Scientist: The target is a metalloregulator ArsR/SmtB family transcription factor: MRIFDILGDPVRRRILELLGTREMSAGELVEAIRGEFGISQPAVSQHLRVLREGGLSVVRAEAQRRLYTLRAEPLAEIEAWLAGFHTKPAKASDKKLRKEAKHGKKRKKHKAALAHLPKVPKRRKSKS

The starting antibody Fv, numbered sequentially along each chain, is: VH: EVQLQQSGAELVKAGASVKLSCPASGLTFTDGYMHWVKQRPEQGLEWIGRIDPLNGYTKFDPKFQGKATITADTSSNTAYLQLSSLTSEDTAVYYCAREEIFIMDYWGQGTTLTVSS VL: DIQMTQSSSSFSVSLGDRVTITCKATEDISEFLAWYQQKPGSAPRLLISGASSLETGVPSRFSGSGSGKDYTLSITSLQTEDVATYYCQQSYNERYTFGGGTKLEIK

Structure prediction before any mutation:
């Protein structure tokens, strides 16, 4: 499932926002999301599965619990897509773009753990 | 297709131990819990316990503490149930079941254990 | 520890009946409740999860309801293939406790 399809669902976006603040168990996520959206426990469970399979969360086992943690690397795909709207159309210099990418513009997304992940802070968009 | 292909029927003497196996296929083994459930003849379902294949941690119904041991082997995607000091009360069908995020929708066919004197 | 009680161990039923099976928990389980159907010689089949959500392929004559400590499974217009034993199961406290079961028998 592609990143934009995963994030097209407001429940999944909200789950990611919660995981951006702390690790949470599946039970904690179910209670929070059921309370906010009024959907069933199995529906929340399915959203958690979609996020995990999409690489946007990882599970850390702690004793007898599974804790969900945000994995922000796939969000780089969105940043790259948005950045494309800020380059000059038709005439963008390859040399300039390579320099900008080399000096801090996002490179190709990859799954390697970078020291600066996960991304923080989240800015809530009004009513998205 | 998810399959839990449990090991075949066992006949064992009272006082012995037995180890039942539940190889799983068609799933990512570490994505959820493996459970064991007991059903004596003409009786209801009793939850024995579960294992998290990610870290090997188990949880048991208190009734089975000291009776049952649950292990998992991630290289073979297999969960195991070991029962010790067998008595006639251990004669039952034993099911393994797969649970992911509170949904226990895949079950093995069951292994019949008969404990003889 | 959470105990699950199904007050009736069996019902005598007729085809076409509406049947209601009850399940009570000793503590609030927040709808972390499943219902299973079991026929002789077979493994249990998950029918309902989250107290009221039907699993794929389960006929719409099955429904679940309840909250807190009290839950029900209903079968409208009972069919011959619905003759089985039904179990509730809680998953709230990381210990998965089954009810004692309710067997449906044809009159």
């Amino acid at each position: 499932m592609r990143i934009f399809d995963i994030l097209g669902d407001p429940v999944r976006r909200r789950i990611l926002e919660l995981l951006g603040t702390r690790e949470m168990s599946a039970g904690e996520l179910v209670e929070a999301i059921r309370g906010e959206f009024g959907i069933s426990q199995p529906a929340v469970s399915q959203h958690l599965r979609v996020l995990r399979e999409g690489g946007l969360s990882v599970v850390r086992a702690e004793a007898q619990r599974r804790l969900y943690t945000l994995r922000a690397e796939p969000l780089a795909e969105i940043e790259a897509w948005l950045a494309g709207f800020h380059t000059k159309p038709a005439k963008a210099s390859d040399k300039k773009l390579r320099k900008e990418a080399k000096h801090g513009k996002k490179r190709k997304k990859h799954k390697a753990a970078l020291a600066h992940l996960p991304k923080v802070p989240k800015r809530r968009k009004s009513k998205s | 297709e998810v399959q839990l292909q449990q090991s075949g029927a066992e006949l064992v003497k009272a006082g012995a131990s037995v180890k039942l196996s539940c190889p799983a296929s068609g799933l990512t083994f570490t994505d959820g819990y493996m459970h064991w459930v007991k059903q004596r003849p003409e009786q209801g379902l009793e939850w024995i316990g579960r294992i998290d294949p990610l870290n090997g941690y188990t949880k048991f119904d208190p009734k089975f503490q000291g009776k049952a041991t649950i292990t998992a082997d991630t290289s073979s995607n297999t969960a195991y149930l070991q029962l010790s000091s067998l008595t006639s009360e251990d004669t039952a069908v034993y099911y393994c079941a797969r649970e992911e995020i509170f949904i226990m929708d895949y079950w093995g066919q069951g292994t019949t254990l008969t404990v003889s004197s | 520890d959470i105990q699950m009680t199904q007050s009736s161990s069996s019902f005598s039923v007729s085809l076409g009946d509406r049947v209601t099976i009850t399940c009570k928990a000793t503590e609030d389980i927040s709808e972390f409740l499943a219902w299973y159907q079991q026929k002789p010689g077979s493994a249990p089949r998950l029918l309902i999860s989250g107290a009221s959500s039907l699993e794929t392929g389960v006929p719409s004559r099955f429904s679940g309801s309840g909250s807190g400590k009290d839950y029900t499974l209903s079968i409208t217009s009972l069919q011959t293939e619905d003759v089985a034993t039904y179990y509730c199961q809680q998953s709230y406290n990381e210990r998965y406790t089954f009810g004692g079961g309710t067997k449906l028998e044809i009159k």

All structures and outcomes here are computed predictions, not assay results.

How would you categorise the first round's mutation, VH E100D?

Colleague: Affinity-enhancing in the prediction, so it becomes the running best. In CDR-H3, Glu100 forms a salt bridge with target Arg52, while Asp100 pairs with both Arg49 and Arg52. The shorter acid seems better placed against this basic helix.

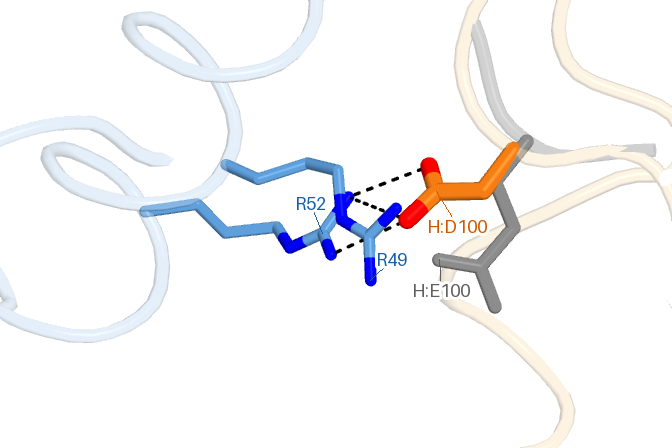
VH E100D with target Arg49 and Arg52, showing the old side chain in gray, the new in orange and target residues in blue. These views use one predicted model apiece and draw its polar contacts as dashes; a bond that most other predictions lack is treated as absent in the text.

Scientist: What is the expected outcome of VH M34I?

Colleague: Likely comparable to the running best, so it is not kept. Neither side chain at this CDR-H1 position holds a lasting target contact, although VH Leu54 now meets target Val59.

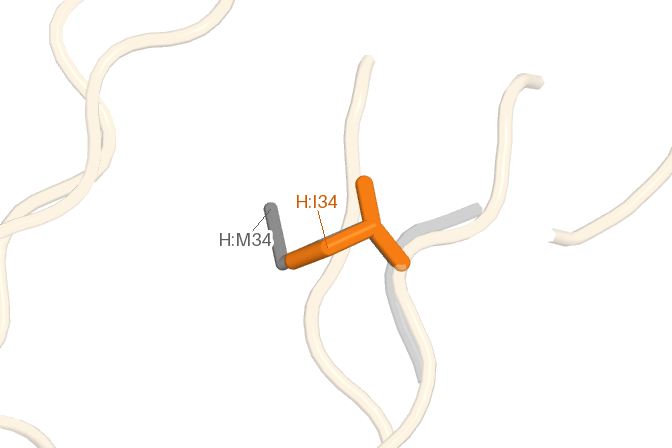
VH M34I, with no target residue near enough to draw.

Scientist: Does VH D100R improve binding?

Colleague: No, predicted binding declines sharply. The salt bridges to target Arg49 and Arg52 vanish, and a positive charge now sits near Arg49, probably repelling it. VL Glu31 and Ser53 also lose their bonds to target Arg34 and Ser40.

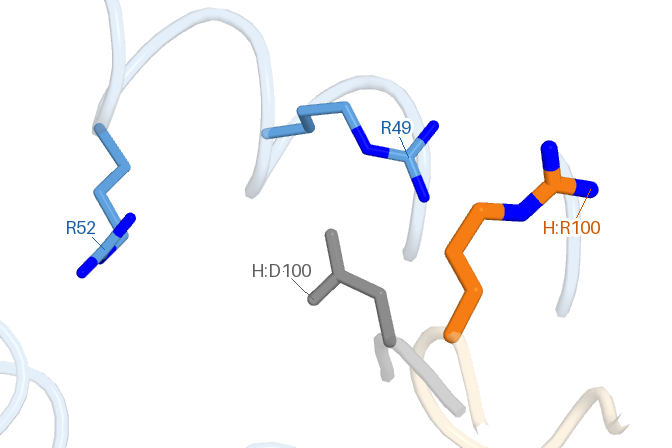
VH D100R with target Arg49 and Arg52.

Scientist: In brief, what follows from VH D100E with VL S91Q?

Colleague: A large predicted decline. The restored Glu100 only grazes target Arg52, without either salt bridge. In CDR-L3, Gln91 brushes target Gln41, where serine has no stable contact. VL Phe32 gains contact with target Glu31, but the bridge to target Arg34 breaks. Undoing the earlier gain probably contributes, though both mutations may share the blame.

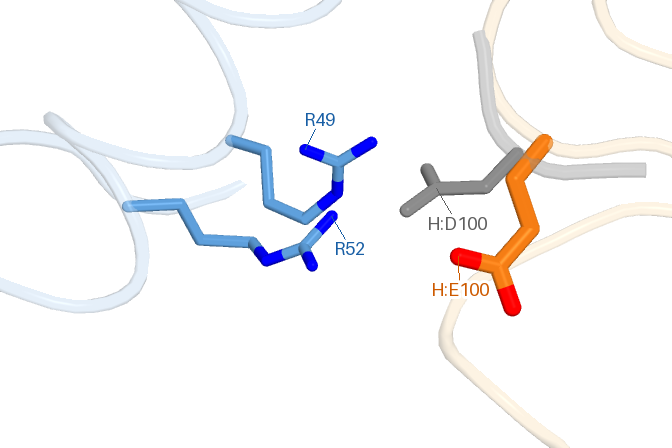
VH D100E with target Arg49 and Arg52.

Scientist: Which category fits VH N55T?

Colleague: Affinity-neutral as modelled, so Asn55 stays. This CDR-H2 asparagine rests on target Ala61 and hydrogen-bonds to the Ala63 backbone. Threonine keeps Ala61 and trades that bond for packing against Gln64. VH Thr58 loses its bond to target Gln64 while VH Leu54 reaches target Val59, so gains and losses may cancel.

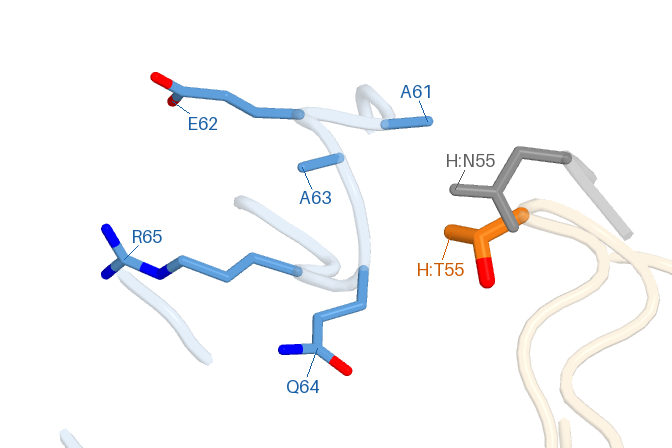
VH N55T with target Ala61 through Arg65.

Scientist: What should we expect from VL G50D?

Colleague: Binding is likely much impaired. Gly50 in CDR-L2 just skims target Gln41 and Pro42. Aspartate presses against both, bonds to the Gln41 backbone and bridges to target Arg34. Meanwhile VL Ser30 and Glu31 release Arg34, and VL Phe32 leaves Gln41. Fitting a charged side chain here may cost more than its new bonds repay.

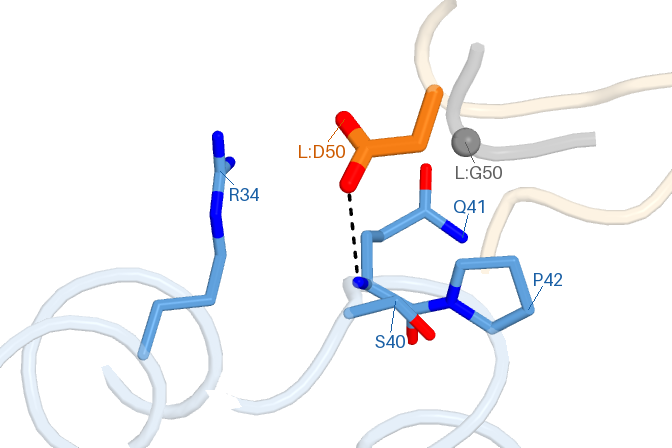
VL G50D with target Arg34, Ser40, Gln41 and Pro42.

Scientist: Does VH G32W with VH Y57I improve on the running best?

Colleague: No, predicted binding falls steeply. Beforehand, Gly32 in CDR-H1 lies just within reach of target Arg66, and Tyr57 in CDR-H2 rests on target Ala63. The variant cannot be placed reliably on the target, so no new contacts explain the result, and neither mutation can be singled out.

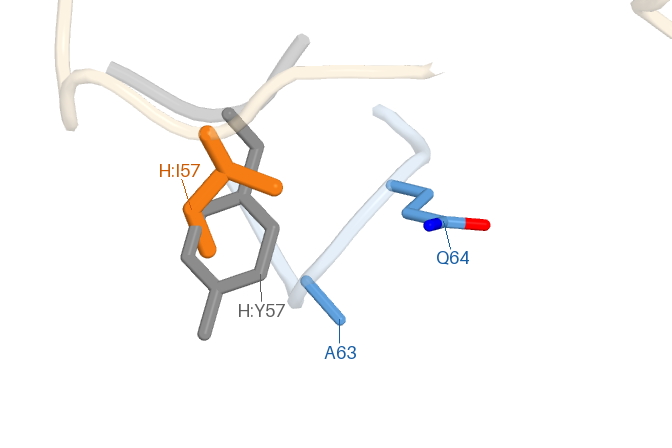
VH Y57I with target Ala63 and Gln64.

Scientist: Briefly, what is the consequence of VL S91L with VL R95P?

Colleague: Predicted improvement, and both join the running best. Neither CDR-L3 position contacts the target steadily, before or after. Elsewhere, VH Arg50 gains a hydrogen bond to target Gln64. Leucine and proline might settle the loop and its neighbours, but the contacts do not establish that or separate their contributions.

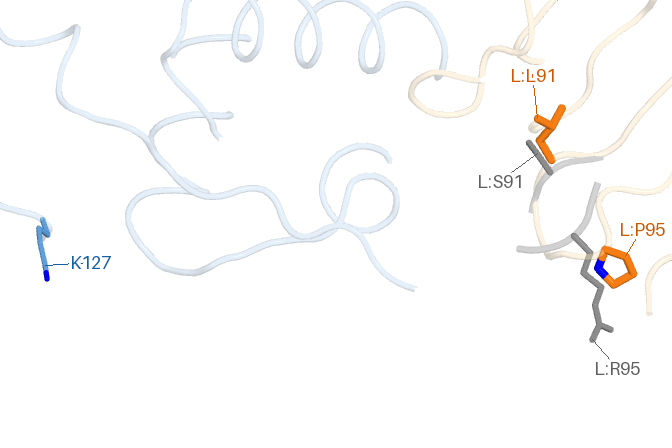
VL S91L and R95P with target Lys127.

Scientist: How would you classify VH Y33E with VH I103V?

Colleague: Affinity-reducing, by prediction. Tyr33 in CDR-H1 lies against target Arg66, which glutamate hardly reaches. Ile103 in CDR-H3 sits on target Pro42 and Ser45, whereas the smaller valine only brushes Gln41, Ser45 and Arg49. The binder shifts, and looser packing at either site could be responsible.

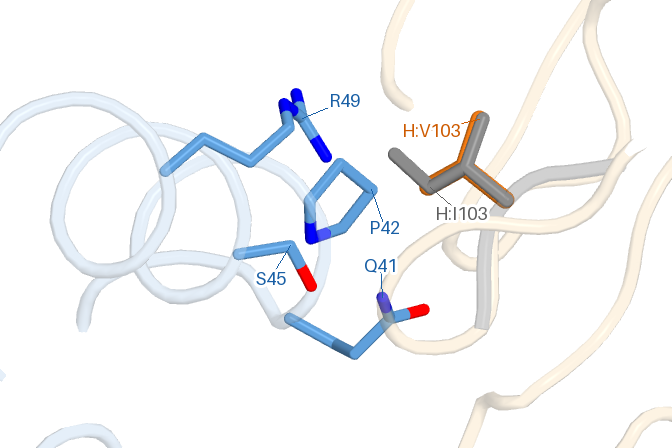
VH I103V with target Gln41, Pro42, Ser45 and Arg49.

Scientist: What is the expected result of VH T58K?

Colleague: Likely comparable, leaving the running best unchanged. The backbone of Thr58 in CDR-H2 bonds to target Gln64, while lysine makes no persistent contact. VH Arg50 switches to the backbone of that glutamine. The Thr58 bond appears dispensable.

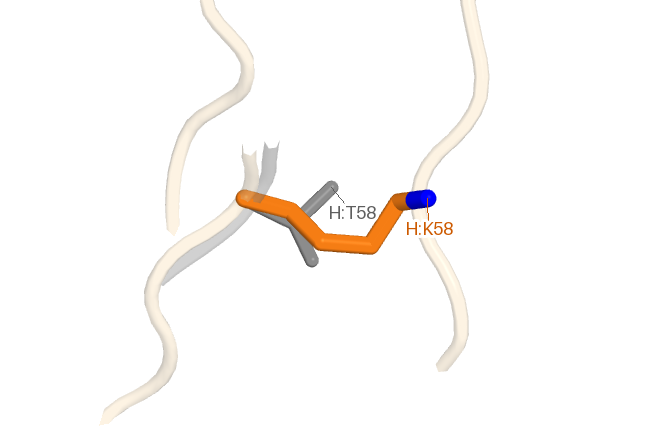
VH T58K, with no target residue near enough to draw.

Scientist: Does VH Y33E alone improve binding?

Colleague: No, computed binding declines, even with VH Ile103 intact. Packing against target Arg66 is again lost, the binder shifts, and VH Arg50 and Thr58 lose their bonds to target Gln64. Glutamate forms no salt bridge despite its charge, suggesting that this spot needs the ring's broad surface.

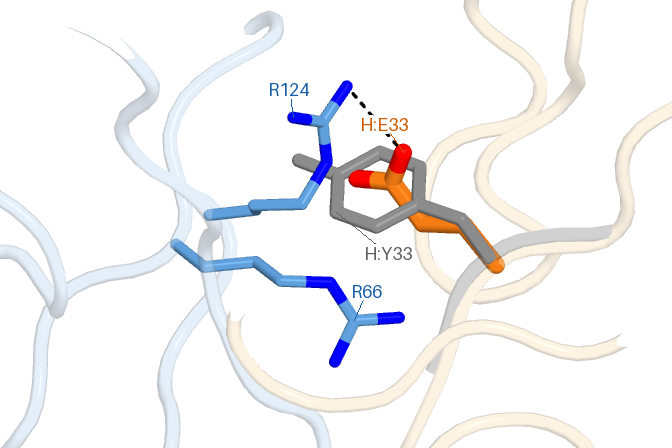
VH Y33E with target Arg66 and Arg124, the old binder overlaid on the new pose.

Scientist: How would you sum up VH D52Y?

Colleague: A large predicted decline. Asp52 in CDR-H2 nestles against target Arg66 and forms a salt bridge with it. Tyrosine yields no trustworthy arrangement of the complex, so its contacts are unknown, though it may simply be too bulky.

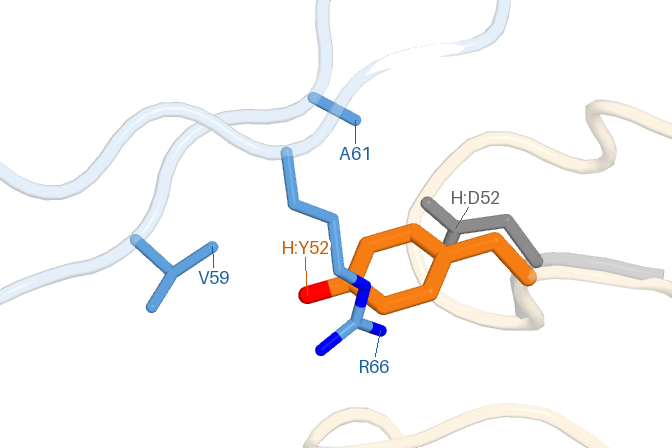
VH D52Y with target Val59, Ala61 and Arg66, the variant overlaid on the earlier pose.

Scientist: Where does VH N55S with VL G50D fall?

Colleague: Strongly affinity-reducing, as modelled. Ser55 only grazes target Ala61 and Ala63, losing asparagine's hydrogen bond, and the binder shifts. Asp50 again engages target Arg34, Gln41 and Pro42. Its earlier round makes it the likelier culprit, but this time the neighbouring VL contacts survive, so their loss cannot be the whole explanation.

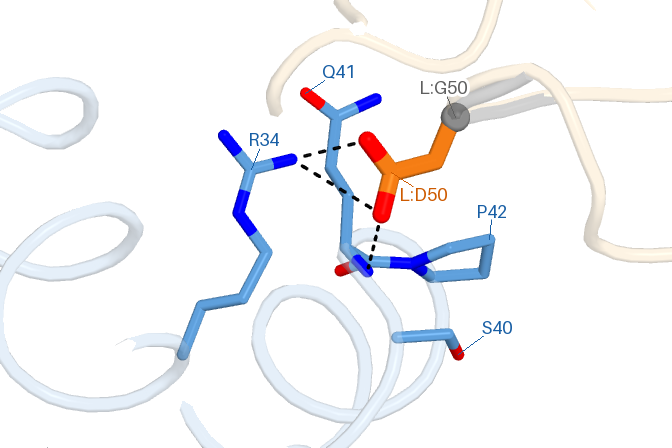
VL G50D with target Arg34, Ser40, Gln41 and Pro42, the old binder overlaid on the new pose.

Scientist: What do you expect of VH N55G with VH D100K?

Colleague: Binding is likely severely impaired. Gly55 loses the bond to target Ala63 and scarcely meets Ala61. Lys100 exchanges the salt bridge with target Arg52 for a backbone bond to Arg49, and the binder moves. The mutations are not separated here, but the result echoes D100R, suggesting that positive charge suits this basic patch poorly.

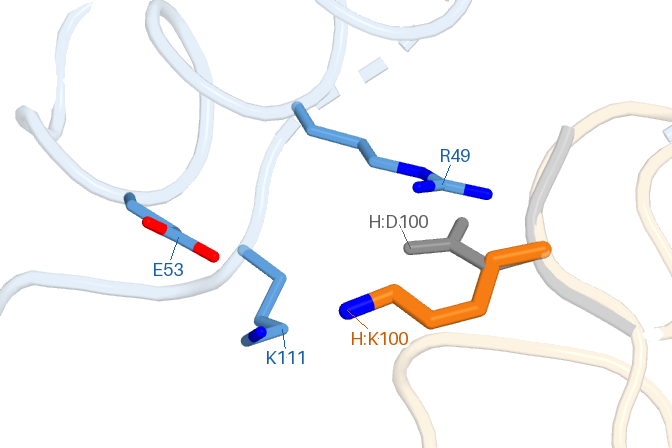
VH D100K with target Arg49, Glu53 and Lys111, the old binder overlaid on the new pose.

Scientist: Does VH D52N bind better than the running best?

Colleague: No, predicted binding is on a par, so Asp52 stays. Asparagine still lies against target Arg66, with a hydrogen bond replacing the salt bridge. The binder shifts, losing the bridge to target Arg34 but gaining packing on target Arg60, Tyr68 and Lys127. Compact shape and polarity may matter more here than charge.

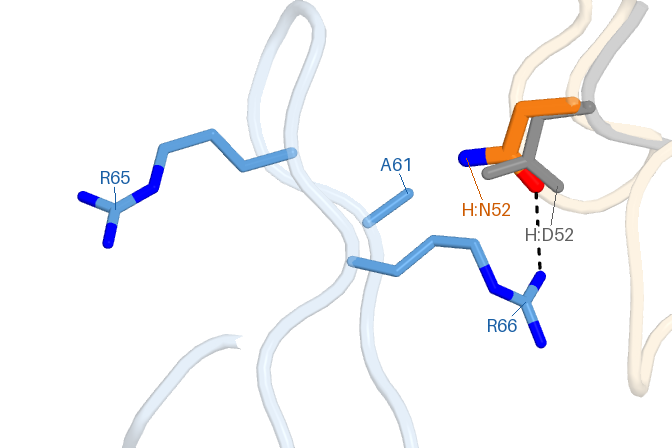
VH D52N with target Ala61, Arg65 and Arg66.

Scientist: Which design is best overall?

Colleague: The one carrying VH E100D, VL S91L and VL R95P, with a confidently modelled interface and far better predicted binding than the start: VH: EVQLQQSGAELVKAGASVKLSCPASGLTFTDGYMHWVKQRPEQGLEWIGRIDPLNGYTKFDPKFQGKATITADTSSNTAYLQLSSLTSEDTAVYYCAREDIFIMDYWGQGTTLTVSS VL: DIQMTQSSSSFSVSLGDRVTITCKATEDISEFLAWYQQKPGSAPRLLISGASSLETGVPSRFSGSGSGKDYTLSITSLQTEDVATYYCQQLYNEPYTFGGGTKLEIK

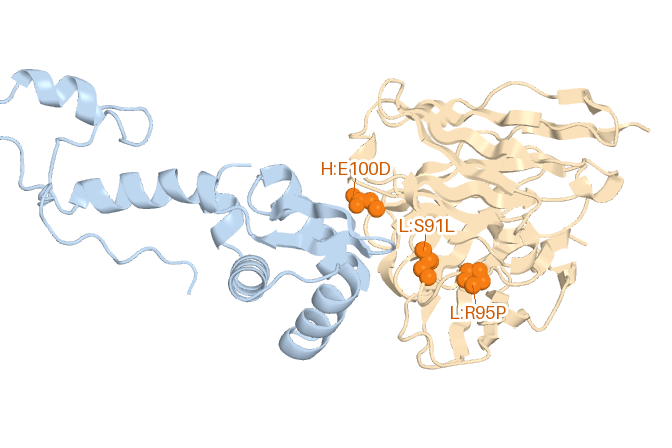
The final complex, with the target pale blue, the binder pale orange and the mutated side chains as orange spheres.

Scientist: What does this target want from a binder?

Colleague: The predictions favor well-placed acids facing its arginines: VH Asp31 and Asp100 at target Arg52, and VL Glu31 at target Arg34. Around target Arg66, they favor the ring of VH Tyr33 and a compact polar residue, aspartate or asparagine, at VH 52. Hydrophobic VH Ile101, Phe102 and Ile103, with VL Phe32, cover the target's helices, although none is probed alone. VL Leu91 and Pro95 help as a pair, apparently indirectly, while VH 34, 55 and 58 tolerate the single substitutions tried.

They argue against positive charge at VH 100, glutamate at VH 33, tyrosine at VH 52 and the VH G32W and Y57I pair. They also favor keeping glycine at VL 50, where aspartate makes more contacts of its own yet gives much weaker predicted binding.